# DUF2203 and a nanobody: worked problems in changing an interface

The target is a bacterial DUF2203 family protein.

Target sequence: MAEYKTKRIFTYEEALEALPQVQKITTEAIQEISVLAAQIFALRDEDQKKRYEKQQAVIVNNWVQTLEQMGCEVKGLWLVDFDNGEGYYCWQYPESNLEYFHGYTEGFAGRSKLF

Starting nanobody, numbered sequentially from its first residue: QVQLQESGGGLVQAGGSLRLSCAASGRIPSNLIMGWFRQAPGKEREFVTAITWEFDLGNYADSVKGRFTISRDNAKNTAYLQMNSLKPEDTAVYYCAGQTSNDFRDIELYDYWGQGTQVTVSS

Computed backbone of the complex, before any changes:
């Protein structure tokens, strides 16, 4: 996939509109990784374990690229930020809503509930 | 408990390259995130890059993207920072750090720290 990054500033409403797709993409990546994890657990062949682990890495990197193409920033697994010009609306799987914010110099540990 | 040991710092001319290493020892959790932070004189310690032990996912500060590459060697429990196209503003003490939480860039989540290694980039 061609590598590019879309810089985007979200209003809260724009981030809320994007959230269902962010949740879907993230859930699908986690499900694919979990299937491979179960297969790795059952294997005795170290070379085949390494091949599946590489497939998991590809899934994770594709997840990051897809979110960045939407203008989101990935700050960790499974942590997605929406830049609003003053900080980030902050979402972590499996949160059902977009309820948190932190400033640019604060991290996940310092996030505050919006409502 | 994880112990971290940096190596590879030094003096290099602008445009040059260095490779830093961070060896991890002790009980290494599978969800370890290993990162590099740097501190220039008179500035706060800042995020440079991090990599997950699992899934081999890297993350980079914008100022180093395209010039620095983080990698790991499972057999040696070692993370590497390849620094290319070095600039005088890259001059800093570089710290290896580790965490088992999630946010690559959140310095407050890093519980394990190395001693630091000096990188000096001259004109």
């Amino acid at each position: 996939m061609a590598e590019y990054k879309t810089k985007r500033i979200f209003t809260y409403e724009e981030a809320l509109e994007a959230l269902p797709q962010v949740q879907k993409i993230t859930t699908e990546a986690i499900q694919e990784i979990s299937v491979l994890a179960a297969q790795i657990f059952a294997l005795r062949d170290e070379d085949q374990k390494k091949r599946y682990e590489k497939q998991q890495a590809v899934i994770v990197n594709n997840w990051v690229q897809t979110l960045e193409q939407m203008g989101c920033e990935v700050k960790g697994l499974w942590l997605v930020d929406f830049d609003n010009g003053e900080g980030y609306y902050c979402w972590q799987y499996p949160e059902s809503n977009l309820e948190y914010f932190h400033g640019y110099t604060e991290g996940f540990a310092g996030r505050s509930k919006l409502f | 408990q994880v112990q971290l040991q940096e190596s590879g710092g030094g003096l290099v001319q602008a445009g040059g390259s260095l490779r830093l290493s961070c060896a991890a020892s002790g009980r290494i959790p599978s969800n370890l995130i290993m990162g590099w932070f740097r501190q220039a004189p008179g500035k706060e310690r800042e995020f440079v890059t991090a990599i997950t032990w699992e899934f081999d996912l890297g993350n980079y500060a914008d100022s180093v993207k395209g010039r620095f590459t983080i990698s790991r060697d499972n057999a040696k429990n070692t993370a590497y920072l390849q620094m290319n196209s070095l600039k005088p503003e890259d001059t800093a003490v570089y710290y290896c750090a580790g965490q088992t939480s999630n946010d690559f860039r959140d310095i407050e989540l890093y519980d394990y720290w190395g001693q630091g290694t000096q990188v000096t980039v001259s004109s």

Every complex here is a computed model of target and binder, and every binding outcome is a prediction drawn from such models, not a measurement.

## 1. F to Y at position 55

Tell me whether the variant with F to Y at position 55, in CDR2, is predicted to gain or lose affinity for the target, compared with the starting design.

It is predicted to gain affinity, so Y55 is carried forward and this variant becomes the reference. F55 lies against the target's I33, Q56, V60 and L77, and Y55 keeps all four contacts. Elsewhere, the binder's N102 now also reaches the target's L79. A likely reason is that tyrosine keeps the aromatic ring for the greasy neighbors while adding a polar hydroxyl to a patch that includes Q56.

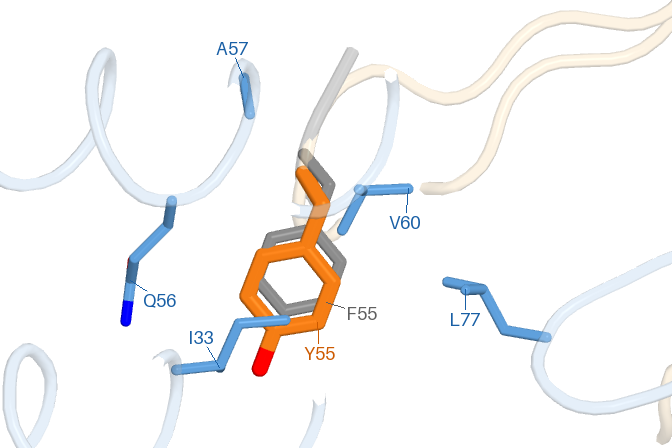
F to Y at position 55, with the old side chain in gray, the new one in orange and the target's I33, Q56, A57, V60 and L77 in blue. The close-ups each come from a single predicted structure, whose polar contacts are dashed; only those that persist from model to model count as bonds in the text.

## 2. N to P at position 102

Does changing N to P at position 102, in CDR3, reduce the binder's predicted affinity for the target?

Yes, the model predicts a large reduction, and N102 stays. The contacts don't explain it: N102 sits against the target's L79 and F108, and P102 does the same. Whatever the proline costs here, it isn't visible as a lost neighbor.

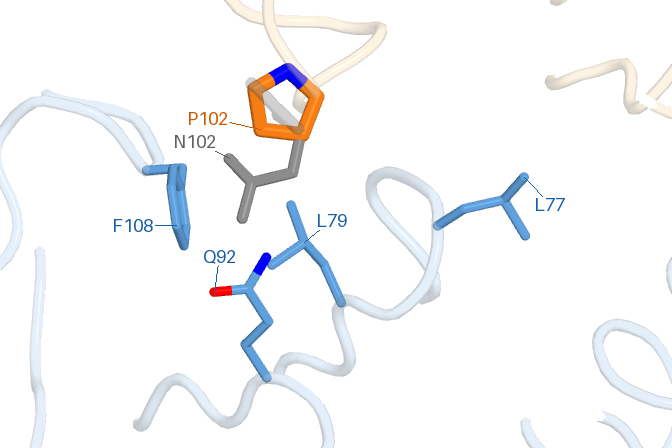
N to P at position 102, beside the target's L77, L79, Q92 and F108.

## 3. T to E at position 52

If you have time, could you check for me whether T to E at position 52, in CDR2, is predicted to give the target a stronger partner than the reference?

No, a much weaker one by prediction, so T52 remains. Both T52 and E52 rest on the target's L77. The differences are in CDR3: the side chain of N102 gains a hydrogen bond to the backbone of the target's L77 but leaves F108, while the side chain of D106 loses its hydrogen bonds to the backbone of F108 and A109. The likely problem is a charged side chain placed against a leucine.

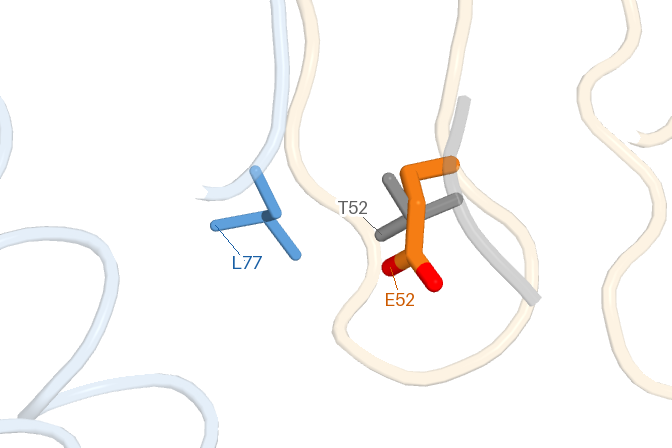
T to E at position 52, beside the target's L77.

## 4. L to Y at position 109

Is the variant with L to Y at position 109, in CDR3, predicted to be a poorer binder of the target than the reference?

Yes, a far poorer binder in the predictions, and L109 is kept. L109 packs against the target's F108 and A109. With Y109 the model is unsure how the two proteins fit together, so no new contacts can be trusted. Tyrosine is larger and more polar than leucine, which may suit this spot badly.

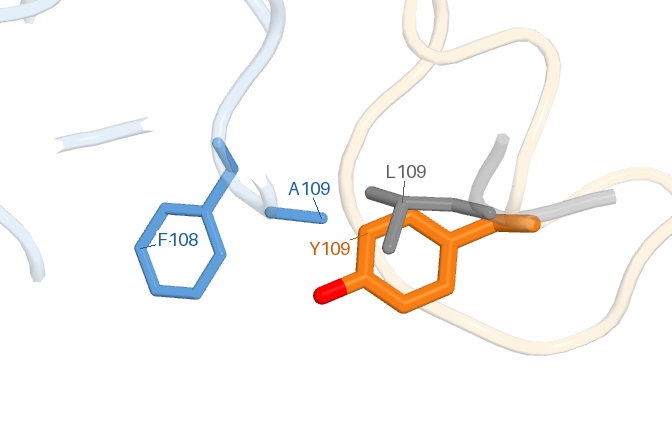
L to Y at position 109, beside the target's F108 and A109.

## 5. Y to W at position 55, F to V at position 104, D to S at position 106

Does making these three changes together, one in CDR2 and two in CDR3, hurt the binder's predicted binding?

Yes, it is predicted to hurt binding badly, and none of the three is carried forward. In the reference, Y55 covers the target's I33, Q56, V60 and L77. F104 lies on K75 and G76 and pairs with K75 backbone to backbone. D106 sits against G107, and its side chain hydrogen-bonds to the backbone of F108 and A109. The variant's pose is too uncertain to show which of these survive. Since the changes came together, the loss can't be assigned to any one of them.

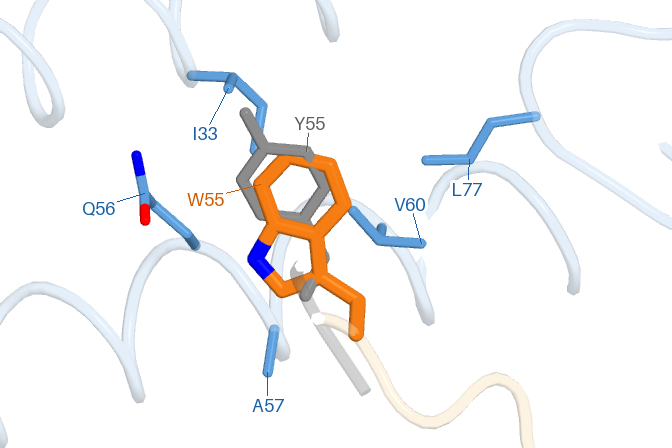
Y to W at position 55, beside the target's I33, Q56, A57, V60 and L77.

## 6. L to T at position 57, N to D at position 59, F to E at position 104

Any predicted binding benefit from this trio, two changes in CDR2 and one in CDR3?

None. It's a serious liability in the predictions, and the reference stands. L57 nestles among the target's V60, V64 and L77, N59 just grazes V74, and F104 covers K75 and G76. The model can't place the variant reliably. All three changes bring in polarity or charge, which may be the trouble, but this variant alone can't say where.

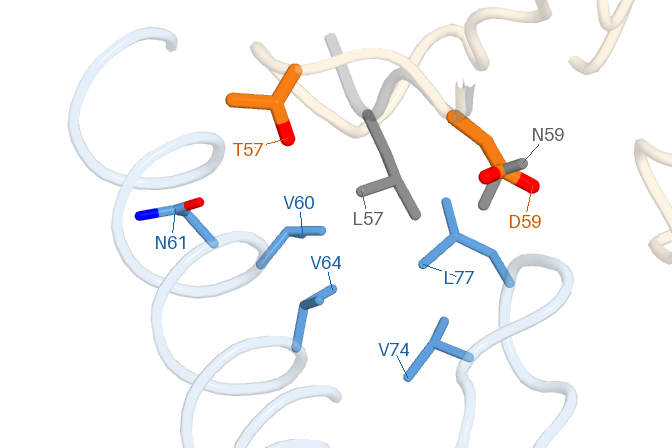
L to T at position 57 and N to D at position 59, with the variant laid onto the earlier design's pose, near the target's V60, N61, V64, V74 and L77.

## 7. F to E at position 104

Tell me whether F to E at position 104, now made alone, is predicted to gain or lose affinity for the target.

It is predicted to lose a great deal of affinity, and F104 stays. This change is therefore enough by itself for a large predicted loss, though that doesn't clear its two former companions. F104 lies on the target's K75 and G76 and shares a backbone hydrogen bond with K75; E104 yields no dependable pose. Glutamate's charge is opposite to that of K75, but that attraction apparently doesn't make up for the lost aromatic ring.

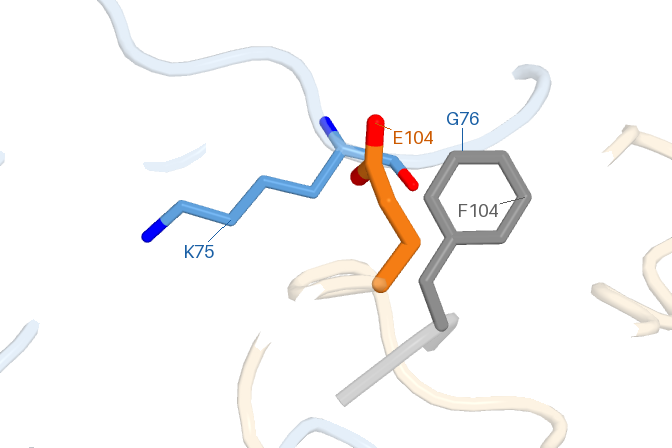
F to E at position 104, beside the target's K75 and G76.

## 8. L to K at position 57

Does L to K at position 57 reduce the binder's predicted affinity for the target?

Yes, by a large margin in the model, so L57 is retained. L57 touches the target's V60, V64 and L77, all greasy side chains. K57 leaves the model without a settled pose. Placing a positive charge among nonpolar neighbors is the probable cost.

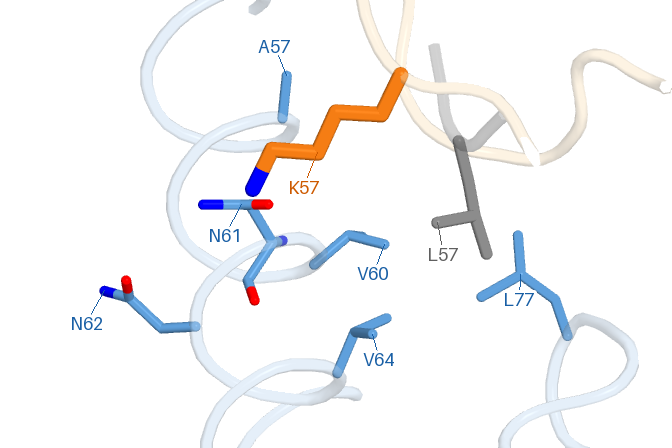
L to K at position 57, with the variant laid onto the earlier design's pose, near the target's A57, V60, N61, N62, V64 and L77.

## 9. L to R at position 57

If you have time, could you check for me whether L to R at position 57 is predicted to make a stronger partner than the reference?

No, a far weaker one is predicted, and L57 holds its place. The starting point is the same trio of target residues, V60, V64 and L77, and R57 also fails to give a pose worth trusting. Arginine, like lysine, carries a charge that this nonpolar surroundings probably can't accommodate.

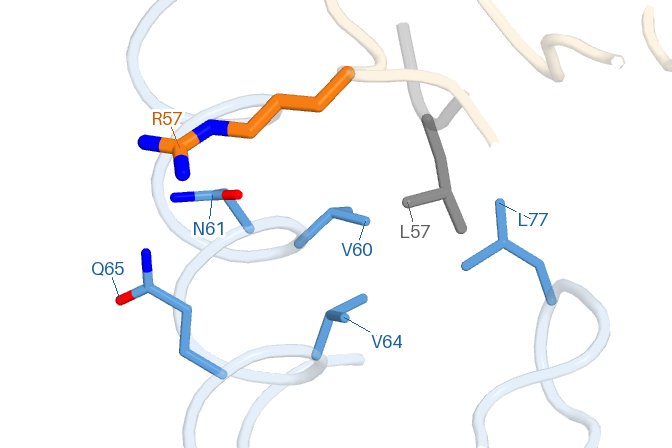
L to R at position 57, with the variant laid onto the earlier design's pose, near the target's V60, N61, V64, Q65 and L77.

## 10. N to G at position 59

Is the variant with N to G at position 59 predicted to be a poorer binder than the reference?

Yes, far poorer by prediction, so N59 stays. In the reference N59 makes only slight contact with the target's V74, yet G59 leaves the modeled complex uncertain. Glycine has no side chain to offer, which may matter more than so light a contact suggests.

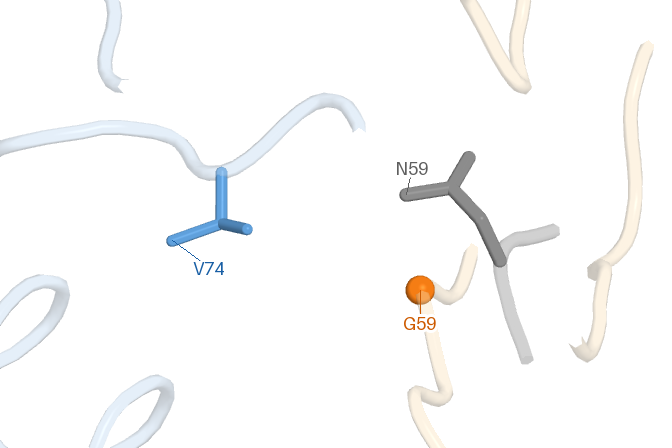
N to G at position 59, beside the target's V74.

## 11. S to G at position 101

Does S to G at position 101, in CDR3, hurt the binder's predicted binding?

No, it is predicted to help, and G101 joins Y55 in the new reference. The contacts offer no explanation. Neither S101 nor G101 holds a lasting contact with the target, and the one recorded difference is a loss: the neighboring N102 no longer touches the target's L79.

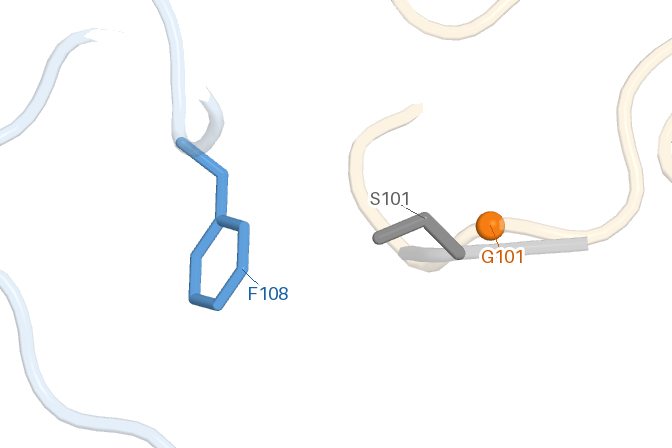
S to G at position 101, with the target's F108 drawn.

## 12. F to Y at position 104

Any predicted binding benefit from F to Y at position 104?

None. The change is predicted to be a heavy liability, and F104 is kept. F104 packs on the target's K75 and G76 and pairs with K75 through the backbone, whereas Y104 gives no pose to rely on. The two side chains differ only by a hydroxyl, so the added polarity, or the little extra bulk, is the likely culprit.

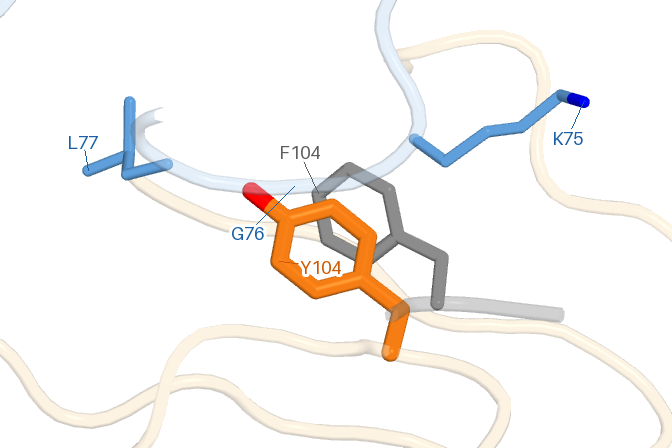
F to Y at position 104, beside the target's K75, G76 and L77.

## 13. G to P at position 58, N to P at position 102, F to L at position 104

Tell me whether this three-change variant is predicted to gain or lose affinity for the target.

It is predicted to gain affinity, and P58, P102 and L104 all enter the reference alongside Y55 and G101. P58, like G58, has no steady contact with the target. P102 keeps N102's place against F108. L104 keeps the backbone hydrogen bond with K75 but gives up the packing on K75 and G76, while L57 picks up G76 and lets go of V64. The contacts are traded rather than plainly improved, and no single change can take the credit. N to P at 102 did badly alone in an earlier reference, so its effect seems to depend on its surroundings.

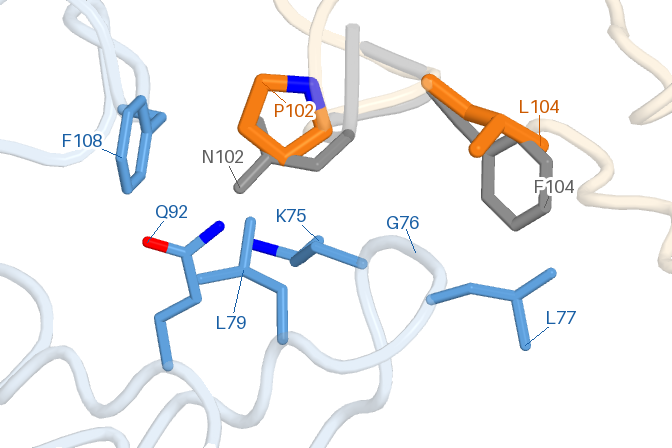
N to P at position 102 and F to L at position 104, near the target's K75, G76, L77, L79, Q92 and F108.

## 14. T to E at position 52

Does T to E at position 52, tried now in the new reference, reduce the binder's predicted affinity for the target?

Yes, the prediction is a plain reduction, though a milder verdict than this change drew before, and T52 stays. Both side chains lie on the target's L77, and no other contact changes. As before, a charge pressed against a leucine is the likeliest objection.

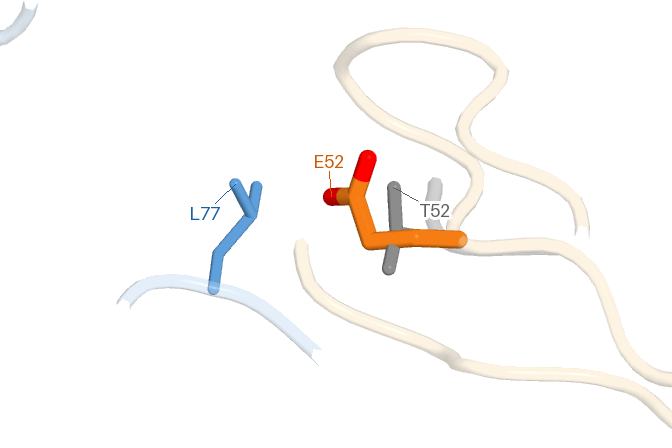
T to E at position 52, beside the target's L77.

## 15. E to A at position 108

If you have time, could you check for me whether E to A at position 108, in CDR3, is predicted to give the target a stronger partner than the reference?

No, a weaker one is predicted, and E108 is retained. The contacts don't account for this. E108 and A108 both brush the target's A109, and in the variant P102 even gains contact with L79.

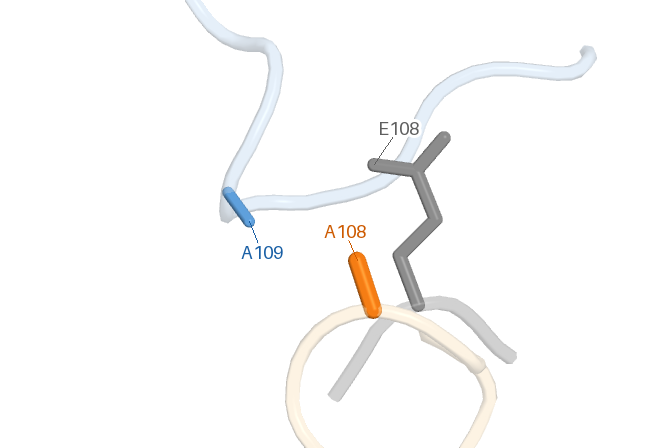
E to A at position 108, beside the target's A109.

## 16. T to V at position 100

Is the variant with T to V at position 100, in CDR3, predicted to be a poorer binder of the target than the reference?

Yes, a much poorer one in the model, so T100 remains. T100 has no steady contact with the target, while V100 skims the target's A37 because the whole pose has moved. Valine is close to threonine in size but lacks its hydroxyl, so the lost polarity may be what disturbs the arrangement.

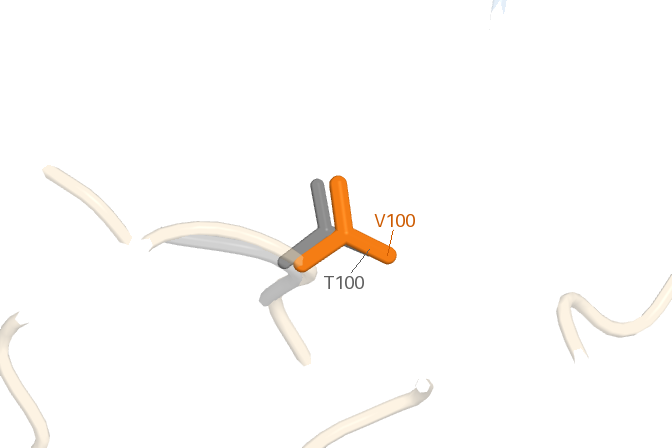
T to V at position 100, with the old binder laid onto the new pose and no target residue close enough to be drawn.

## 17. P to G at position 102

Does P to G at position 102 hurt the binder's predicted binding?

Yes, it is predicted to hurt binding, and P102 stays. P102 packs against the target's F108. G102 loses that and only skims K75, G76, L77 and L79. With no side chain, glycine probably has too little surface to replace the packing.

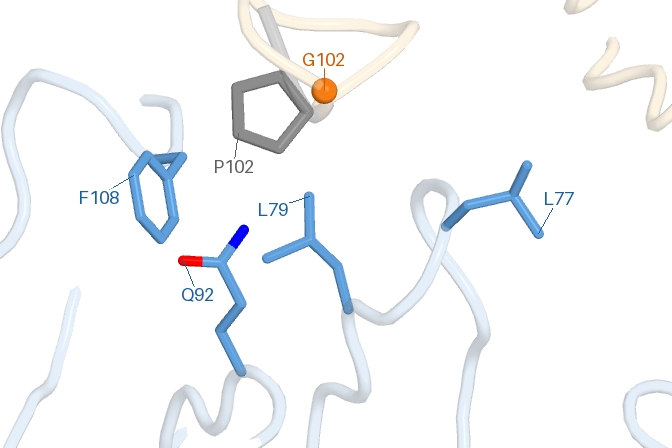
P to G at position 102, beside the target's L77, L79, Q92 and F108.

## 18. D to W at position 103

Any predicted binding benefit from D to W at position 103, in CDR3?

None. It's a severe liability by prediction, and D103 is kept. D103 sits against the target's L79 and F108, and its side chain hydrogen-bonds to the backbone of F108. The model finds no convincing pose for W103. Tryptophan is far bulkier and lacks aspartate's charged group, so it likely can't stand in for it.

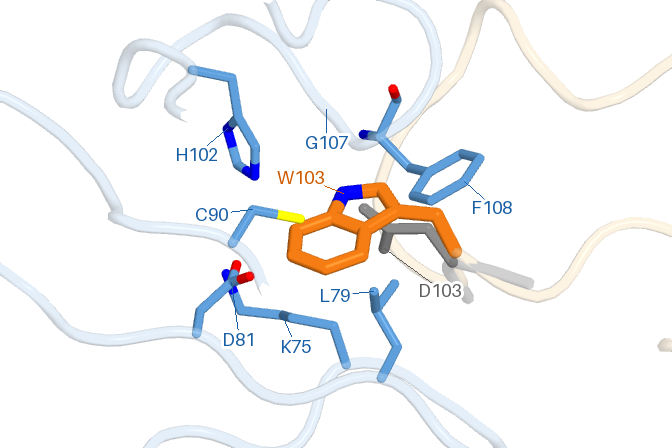
D to W at position 103, with the variant laid onto the earlier design's pose, near the target's K75, L79, D81, C90, H102, G107 and F108.

## The best design

The reference left standing carries Y55, P58, G101, P102 and L104, and is predicted to bind far better than the starting nanobody.

Final nanobody: QVQLQESGGGLVQAGGSLRLSCAASGRIPSNLIMGWFRQAPGKEREFVTAITWEYDLPNYADSVKGRFTISRDNAKNTAYLQMNSLKPEDTAVYYCAGQTGPDLRDIELYDYWGQGTQVTVSS

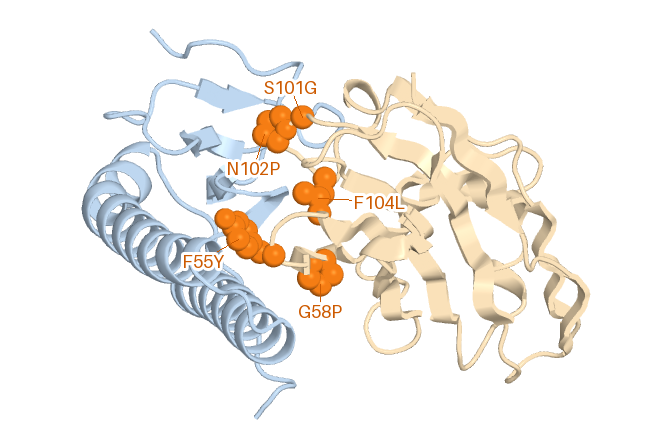
The whole final complex, with the target in pale blue, the binder in pale orange and the side chains that differ from the start as orange spheres.

## What this target wants from a binder

The predictions favor a nonpolar CDR2 surface against the target's I33, V60 and L77. Position 55 wants an aromatic side chain, with tyrosine preferred to phenylalanine; tryptophan was tried only in company, so it remains open. Position 57 wants leucine: lysine and arginine each fail alone, and threonine failed only within a group. Keep threonine at 52, where glutamate is disfavored in two different references, and asparagine at 59, where glycine is costly.

In CDR3, position 104 favors a nonpolar side chain beside K75 and G76. Phenylalanine serves, and leucine arrived with a successful trio, while glutamate and tyrosine each fail alone. Position 102 depends on context: proline is part of the best design and beats glycine there, yet it did poorly when first tried alone. Aspartate at 103 reaches the backbone of F108, and tryptophan is no substitute. Aspartate at 106 makes similar bonds to F108 and A109, but was never tested alone. Leucine suits 109 better than tyrosine.

Positions with little or no target contact still matter: glycine is favored at 101, threonine at 100 and glutamate at 108, for reasons the contacts mostly leave open. The binder's K65 lies near the target's K5, a pairing of like charges that no variant tests. Above all, the predictions advise against putting charge into the nonpolar patches or bulk where D103 sits.